Target, a DUF1652 domain-containing protein from Pseudomonas: MLSHQDLQHLMEREFLPLRCQTTFDTEGAMTVRVTHPKTDEVVFVSSAIATQTLISSRDLLKLVGELRQSFAAARQGKAANGPVLGR

Starting design, a 75-residue minibinder: PSAEERFYRALVEKAGLSERDARRFLRHFKREARRGPPAGRQALPFVIEFFLSPEDIPEFLRIAEELIEEVRREQ

The predicted pose of the binder on its target:
Amino acid sequence: MLSHQDLQHLMEREFLPLRCQTTFDTEGAMTVRVTHPKTDEVVFVSSAIATQTLISSRDLLKLVGELRQSFAAARQGKAANGPVLGR
Amino acid sequence: PSAEERFYRALVEKAGLSERDARRFLRHFKREARRGPPAGRQALPFVIEFFLSPEDIPEFLRIAEELIEEVRREQ
Repeated sequence: MLSHQDLQHLMEREFLPLRCQTTFDTEGAMTVRVTHPKTDEVVFVSSAIATQTLISSRDLLKLVGELRQSFAAARQGKAANGPVLGR
Repeated sequence: PSAEERFYRALVEKAGLSERDARRFLRHFKREARRGPPAGRQALPFVIEFFLSPEDIPEFLRIAEELIEEVRREQ
């Protein structure tokens, strides 16, 4: 069983060199906020992440993969407003 | 210079990381390289997408591969 501190450290490492901050609400739901370390621009936020089902390192790898997919989708959504990003 | 030194210098000089952030990333990358192929998979795309100019990407990837080889040989 992983503590909130363990989750925090894992998420911070998984998004290097971007800055990743994690917070937990009173229900144990996690929010991940990823920012660029030089500009402080928020690059990605995912909220209300259920952590009760995160029992094993396999569960954590699945979560990281899903967050990366959400990250990529959010970036393509912004690009789709202006067709472009493969330049 | 070693692959490690060239990788560190690329992080600072081409990707624009502070020396502290470059050292932190280098340590993480080497640790994941020791664990095998699935590890470290998440971090290189972030450097490529958010920190490197496209013209620097091929050389950076070549250096990264050389560092992975160096790390595995040393264990």

The target's site centred on a nonpolar patch formed by F15, L16, P17, L18 and F71. Around it lay the charged R13, E14, R19, R68 and R75, and a loop carrying H36, P37 and K38. The binder met it mainly with helix 2 (F25, H28) and helix 3 (Q42, F46, V47, E49, F50, F51). Every structure and binding outcome here was predicted by computer, and none was measured.

The first mutant, with A to P at position 3, P to S at position 45 and R to A at position 62, had higher predicted affinity than the starting design and became the running best. Positions 3 and 62 made no lasting contact with the target. On helix 3, P45 had only grazed the target's R68, whereas S45 hydrogen-bonded to it. That bond was a plausible source of the gain, although the three changes were not separated.

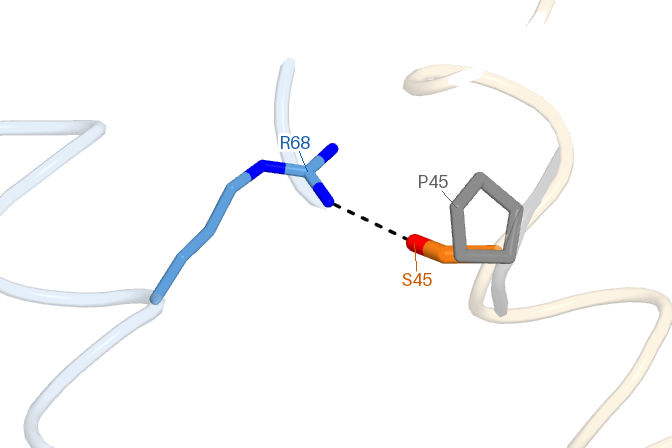
P to S at position 45 beside the target's R68, with the old side chain gray, the new one orange and target residues blue. Throughout, dashed lines are the polar contacts of just the one model drawn; some don't hold up in repeat predictions, and the text doesn't count them.

Changing F to E at position 25, R to Q at position 35 and V to R at position 47 yielded a binder expected to grip far less firmly than the running best. It could not be placed reliably on the target, so its contacts were unknown. F25 and V47 had both rested on the target's P17, and two charges at that nonpolar spot may have been too costly.

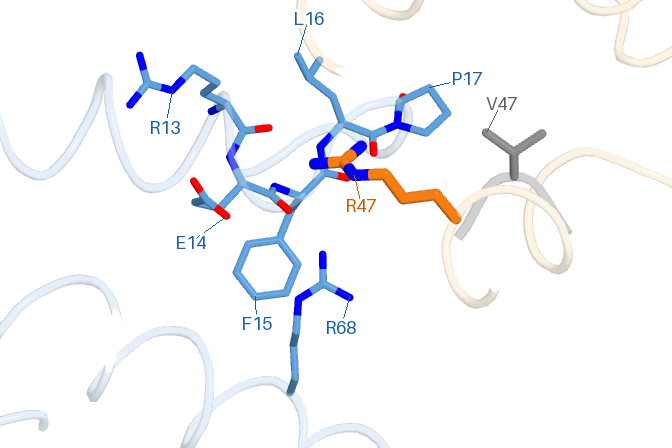
V to R at position 47, overlaid on the earlier design's pose, near target residues R13 to P17 and R68.

Carrying R to L at position 35 and V to R at position 47, the binder was predicted to be much weaker than the running best. L35 lost the contact R35 had made with the target's L61. R47 left the target's P17 and hydrogen-bonded to the backbone of E14 and L16, but came near the like-charged R68. Meanwhile the binder's F46 lost the target's F15 and L18, suggesting that the new bonds came at the expense of central packing.

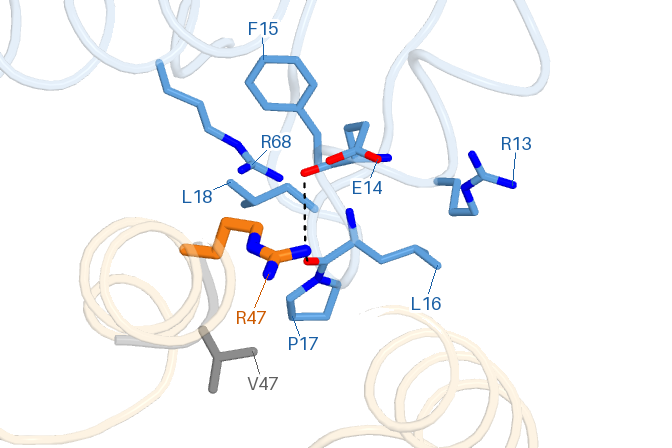
V to R at position 47 among target residues R13 to L18 and R68, with the old binder overlaid on the new pose.

Together, R to Q at position 31, F to R at position 46 and E to D at position 49 were predicted to leave binding about unchanged, and were not kept. Q31 removed a positive charge near the target's R13, and D49 preserved the salt bridge to its R75. R46 still lay against the target's F15, L18 and F71 while hydrogen-bonding to the backbone of E14, F15 and L16. Arginine's long hydrocarbon stem can partly stand in for a ring, though gains and losses may also have cancelled.

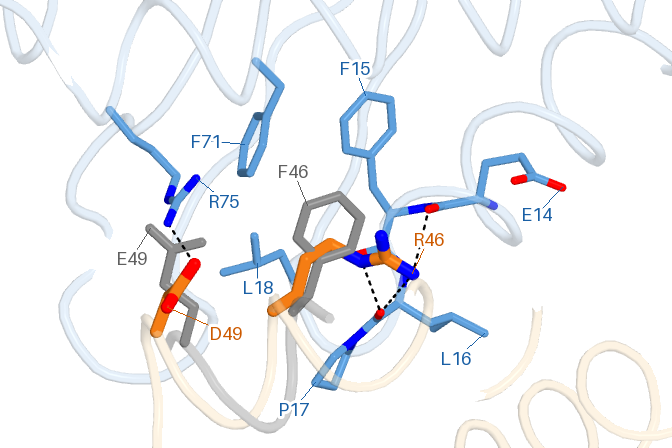
F to R at position 46 and E to D at position 49, with target residues E14 to L18, F71 and R75.

F to V at position 50 was favorable for modelled binding, and this mutant became the running best. F50 had touched the target's L18, V43, F71 and R75 and made a backbone hydrogen bond with H36. V50 kept only L18 and F71. The lost contacts did not explain the gain; perhaps the smaller side chain let helix 3 sit more comfortably.

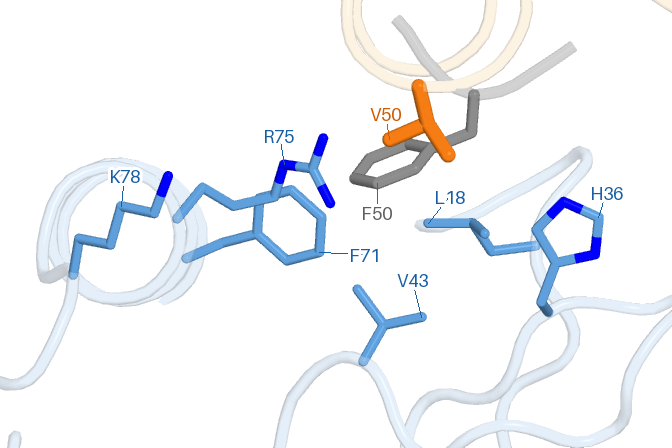
F to V at position 50, with the target's L18, H36, V43, F71 and R75.

The computed effect of G to K at position 16, L to Q at position 17 and S to K at position 45 was strongly unfavorable. K16 lost the backbone hydrogen bond from G16 to the target's K38, and K45 lost the bond to its R68. Both put a positive charge where the partner had been positive. Q17 still touched the target's P17, but a polar amide probably suited that ring less well than leucine had.

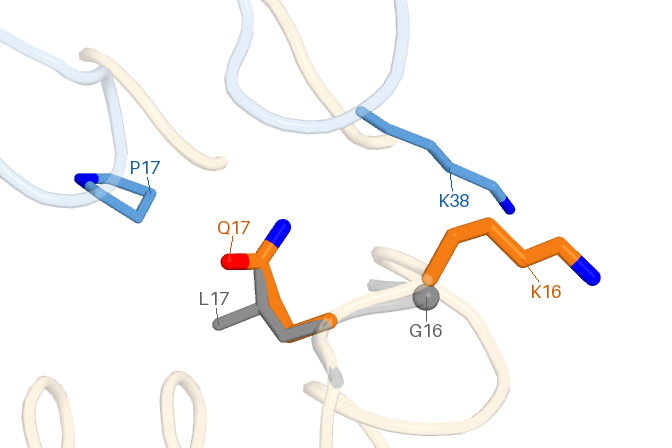
G to K at position 16 and L to Q at position 17, beside the target's P17 and K38.

The mutant with L to V at position 17, F to N at position 25 and F to H at position 51 had far lower predicted affinity than the running best, and no trustworthy bound structure emerged. All three original residues had touched the target's P17, with F51 also reaching L18, H36 and P37. Making them smaller or more polar at once likely dismantled the nonpolar cradle around that proline.

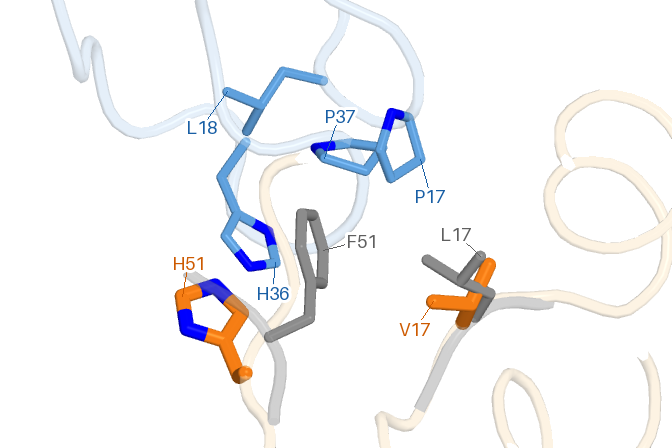
L to V at position 17 and F to H at position 51, overlaid on the earlier design's pose, with the target's P17, L18, H36 and P37.

Changing Q to W at position 42 and V to M at position 47 gave a binder modelled to hold on much less firmly. W42 kept contact with the target's R68, added F15 and hydrogen-bonded to the backbone of E14, while M47 stayed on P17. However, the binder's S45 and F46 lost the target's R68, and V50 lost its F71. The extra bulk may have levered helix 3 away from these partners.

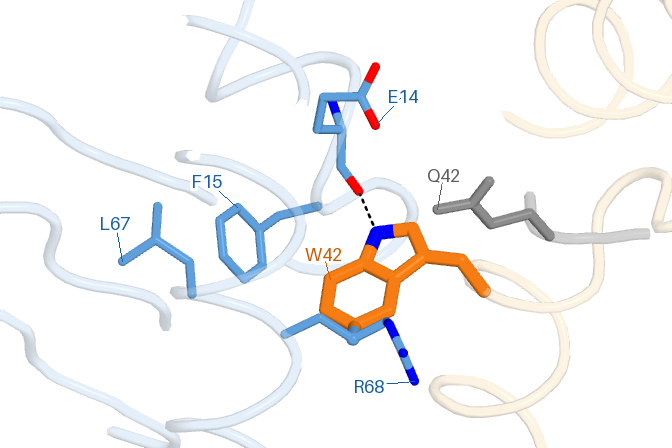
Q to W at position 42, with the target's E14, F15, L67 and R68.

With V to F at position 50 and I to L at position 57, the binder was expected to be weaker than the running best. Position 57 stayed clear of the target. F50 recovered its earlier contacts, and the binder's E49 regained its salt bridge with the target's R75. This agreed with the earlier single change at position 50, where valine had fared better despite touching less.

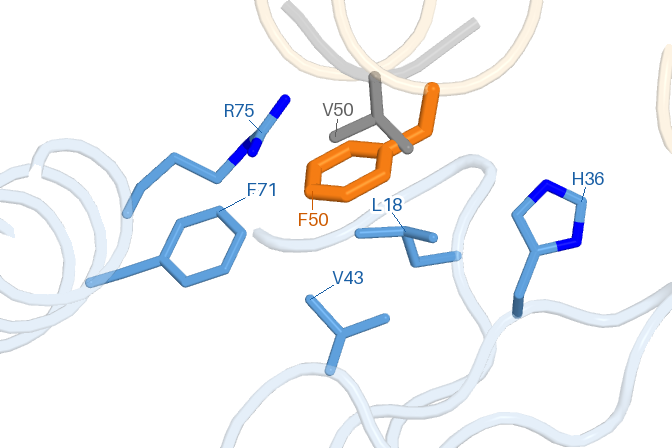
V to F at position 50, with the target's L18, H36, V43, F71 and R75.

The pair H to R at position 28 and V to D at position 50 was predicted to weaken binding greatly. H28 had hydrogen-bonded to the backbone of the target's R13 and lain against L16. R28 instead formed a salt bridge with the target's E14, close to the repelling R68. D50 paired with the target's R75 but lost F71. A carboxylate is costly to strip of water beside a leucine such as the target's L18, and the new salt bridges may not have repaid that cost.

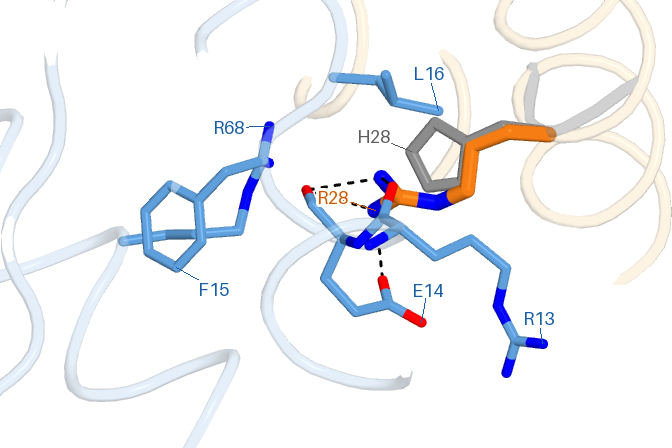
H to R at position 28 near target residues R13 to L16 and R68, with the old binder overlaid on the new pose.

F to E at position 25 with S to D at position 45 had little effect on computed binding, so the running best stood. E25 retained the target's P17 but lost L16, while D45 replaced the hydrogen bond to its R68 with a salt bridge. One may have offset the other. Either way, glutamate at position 25 did not always prevent a stable modelled complex.

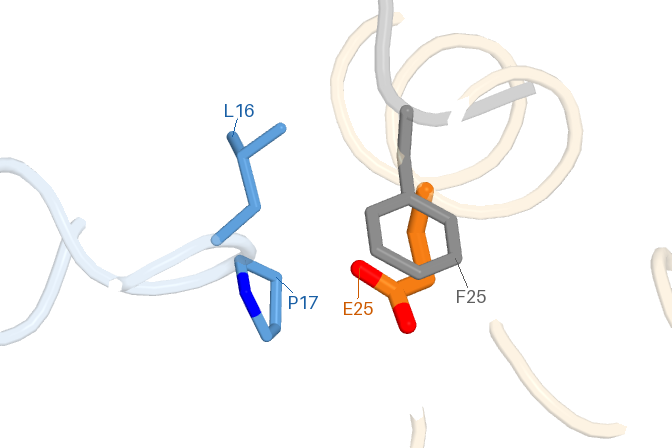
F to E at position 25, beside the target's L16 and P17.

G to E at position 16 was about neutral for predicted binding and was not adopted. A salt bridge with the target's K38 replaced the backbone hydrogen bond to that residue. The binder's D21 also paired with the target's R19, although the binder's R24 approached the same positive charge. Salt bridges at an interface's rim compete with water and often add little.

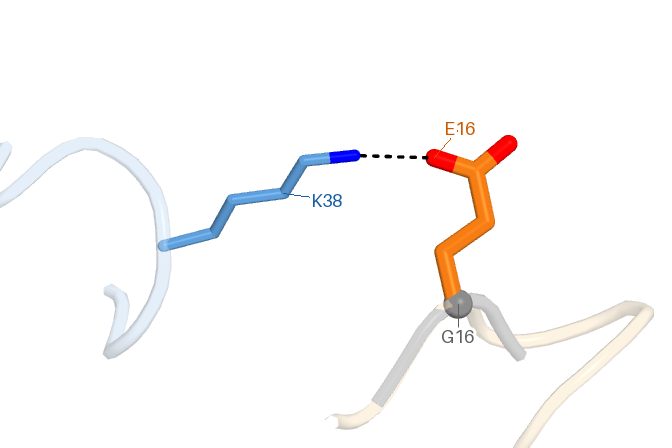
G to E at position 16, beside the target's K38.

The mutant combining R to V at position 24 with E to Q at position 49 had higher predicted affinity and became the running best. V24 kept contact with the target's L16 while removing a positive charge near its R19, which formed a salt bridge with the binder's D21. E49 had by then only brushed the target's R75, whereas Q49 lay against F71 and made a backbone hydrogen bond with R75. Either change, or both, could have helped.

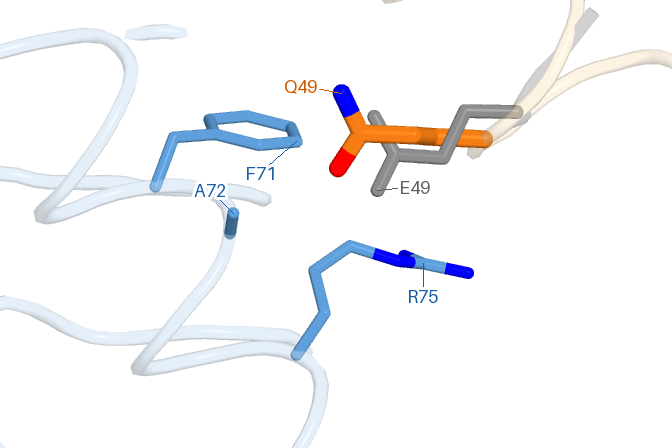
E to Q at position 49, with the target's F71, A72 and R75.

Changing Q to V at position 49 yielded a binder predicted to grip far less firmly. V49 touched the target's F71 and R75, but the hydrogen bond was gone. Since glutamate and aspartate had also been accommodated here, this position appeared to prefer a polar side chain. Valine's branched shape, which suits helices less well, may have added to the loss.

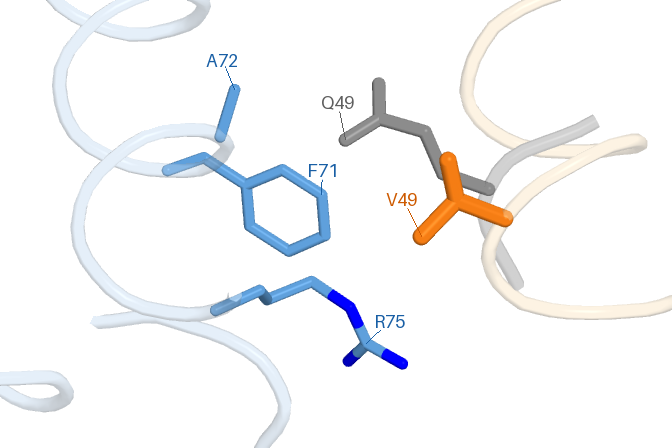
Q to V at position 49, with the target's F71, A72 and R75.

Carrying D to K at position 21, H to V at position 28 and F to W at position 46, the binder was modelled as much weaker than the running best. K21 gave up the salt bridge with the target's R19, and V28 could not make histidine's hydrogen bond to its R13 backbone. W46 kept the same partners as F46, but the binder's Q42 and S45 lost their hydrogen bonds with the target's R68. These polar losses together offered a likely explanation.

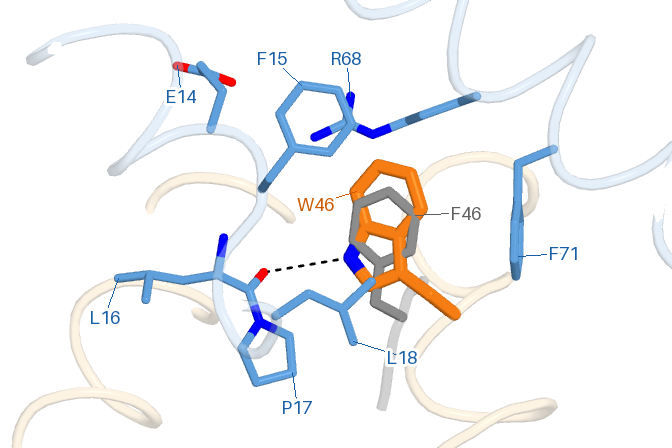
F to W at position 46, among target residues E14 to L18, R68 and F71.

On its own, D to Y at position 21 was predicted to weaken binding. Y21 lay against the target's L16, P17 and P37 and hydrogen-bonded to the backbone of P17 and L18. Yet the salt bridge with the target's R19 disappeared, as did the bond between the binder's G16 and the target's K38. The ring's new contacts apparently did not make up for these.

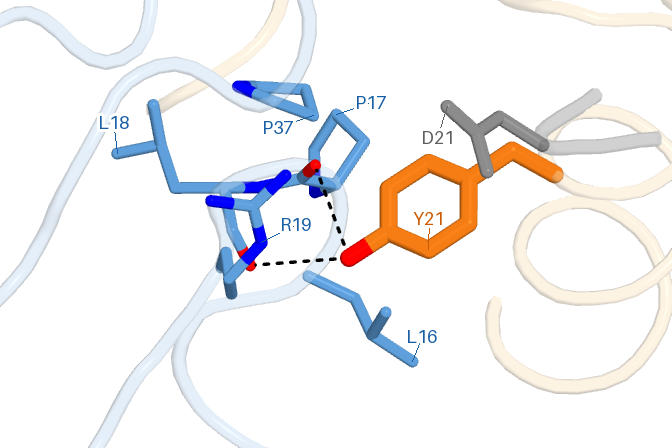
D to Y at position 21, with target residues L16 to R19 and P37.

Q to V at position 42 with F to W at position 46 was unfavorable for computed binding. V42 lost glutamine's backbone hydrogen bond with the target's R68 and scarcely reached it. W46 added the target's F44 and a hydrogen bond to its E14 backbone, but the binder's S45 and G16 lost their bonds with the target's R68 and K38. Tryptophan may have crowded the site, though it was never tried alone.

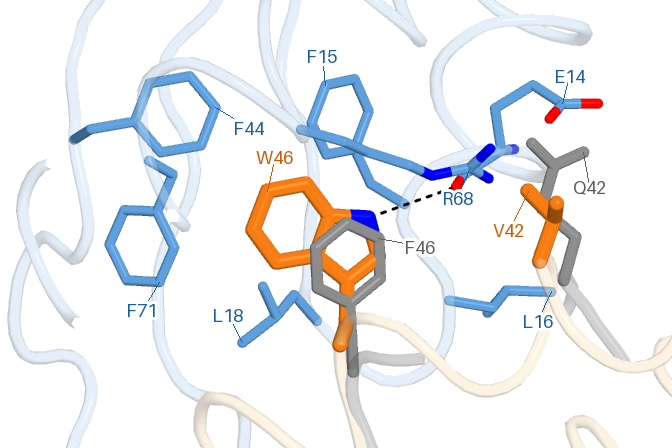
Q to V at position 42 and F to W at position 46, with the target's E14, F15, L18, F44, R68 and F71.

The best design overall carried P3, V24, S45, Q49, V50 and A62. It was predicted to bind far better than the starting design, with a confidently modelled interface.

Final design: PSPEERFYRALVEKAGLSERDARVFLRHFKREARRGPPAGRQALSFVIQVFLSPEDIPEFLAIAEELIEEVRREQ

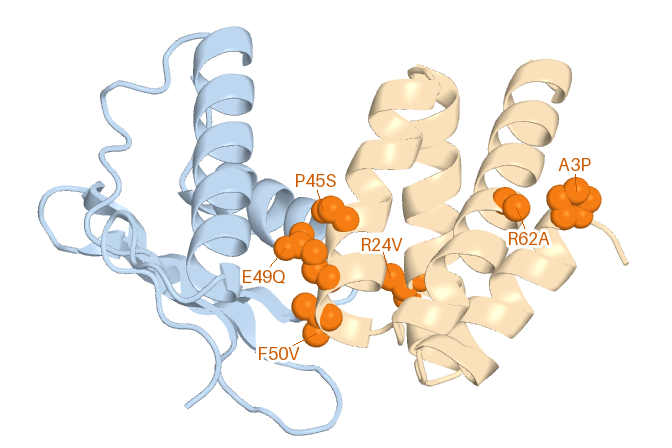
The final complex, with the target pale blue, the binder pale orange and side chains that differ from the start as orange spheres.

The predictions favored a closely fitted nonpolar centre. The binder's L17, F25, V47 and F51 surrounded the target's P17, while F46 and a small V50 covered its L18 and F71. Around this centre they favored polar partners: H28 for the target's R13 backbone, Q42 and S45 for R68, Q49 for R75, and D21 for R19. Support was most direct for positions 21, 49 and 50, where changes were made singly.

The predictions argued against aromatic bulk at positions 21 and 50 and against valine at position 49. Less certainly, they disfavored tryptophan at positions 42 and 46, longer side chains at position 47, and lysine facing the target's R19, K38 or R68. Extra contacts and salt bridges were an unreliable guide to predicted affinity, especially when they displaced interactions already in place.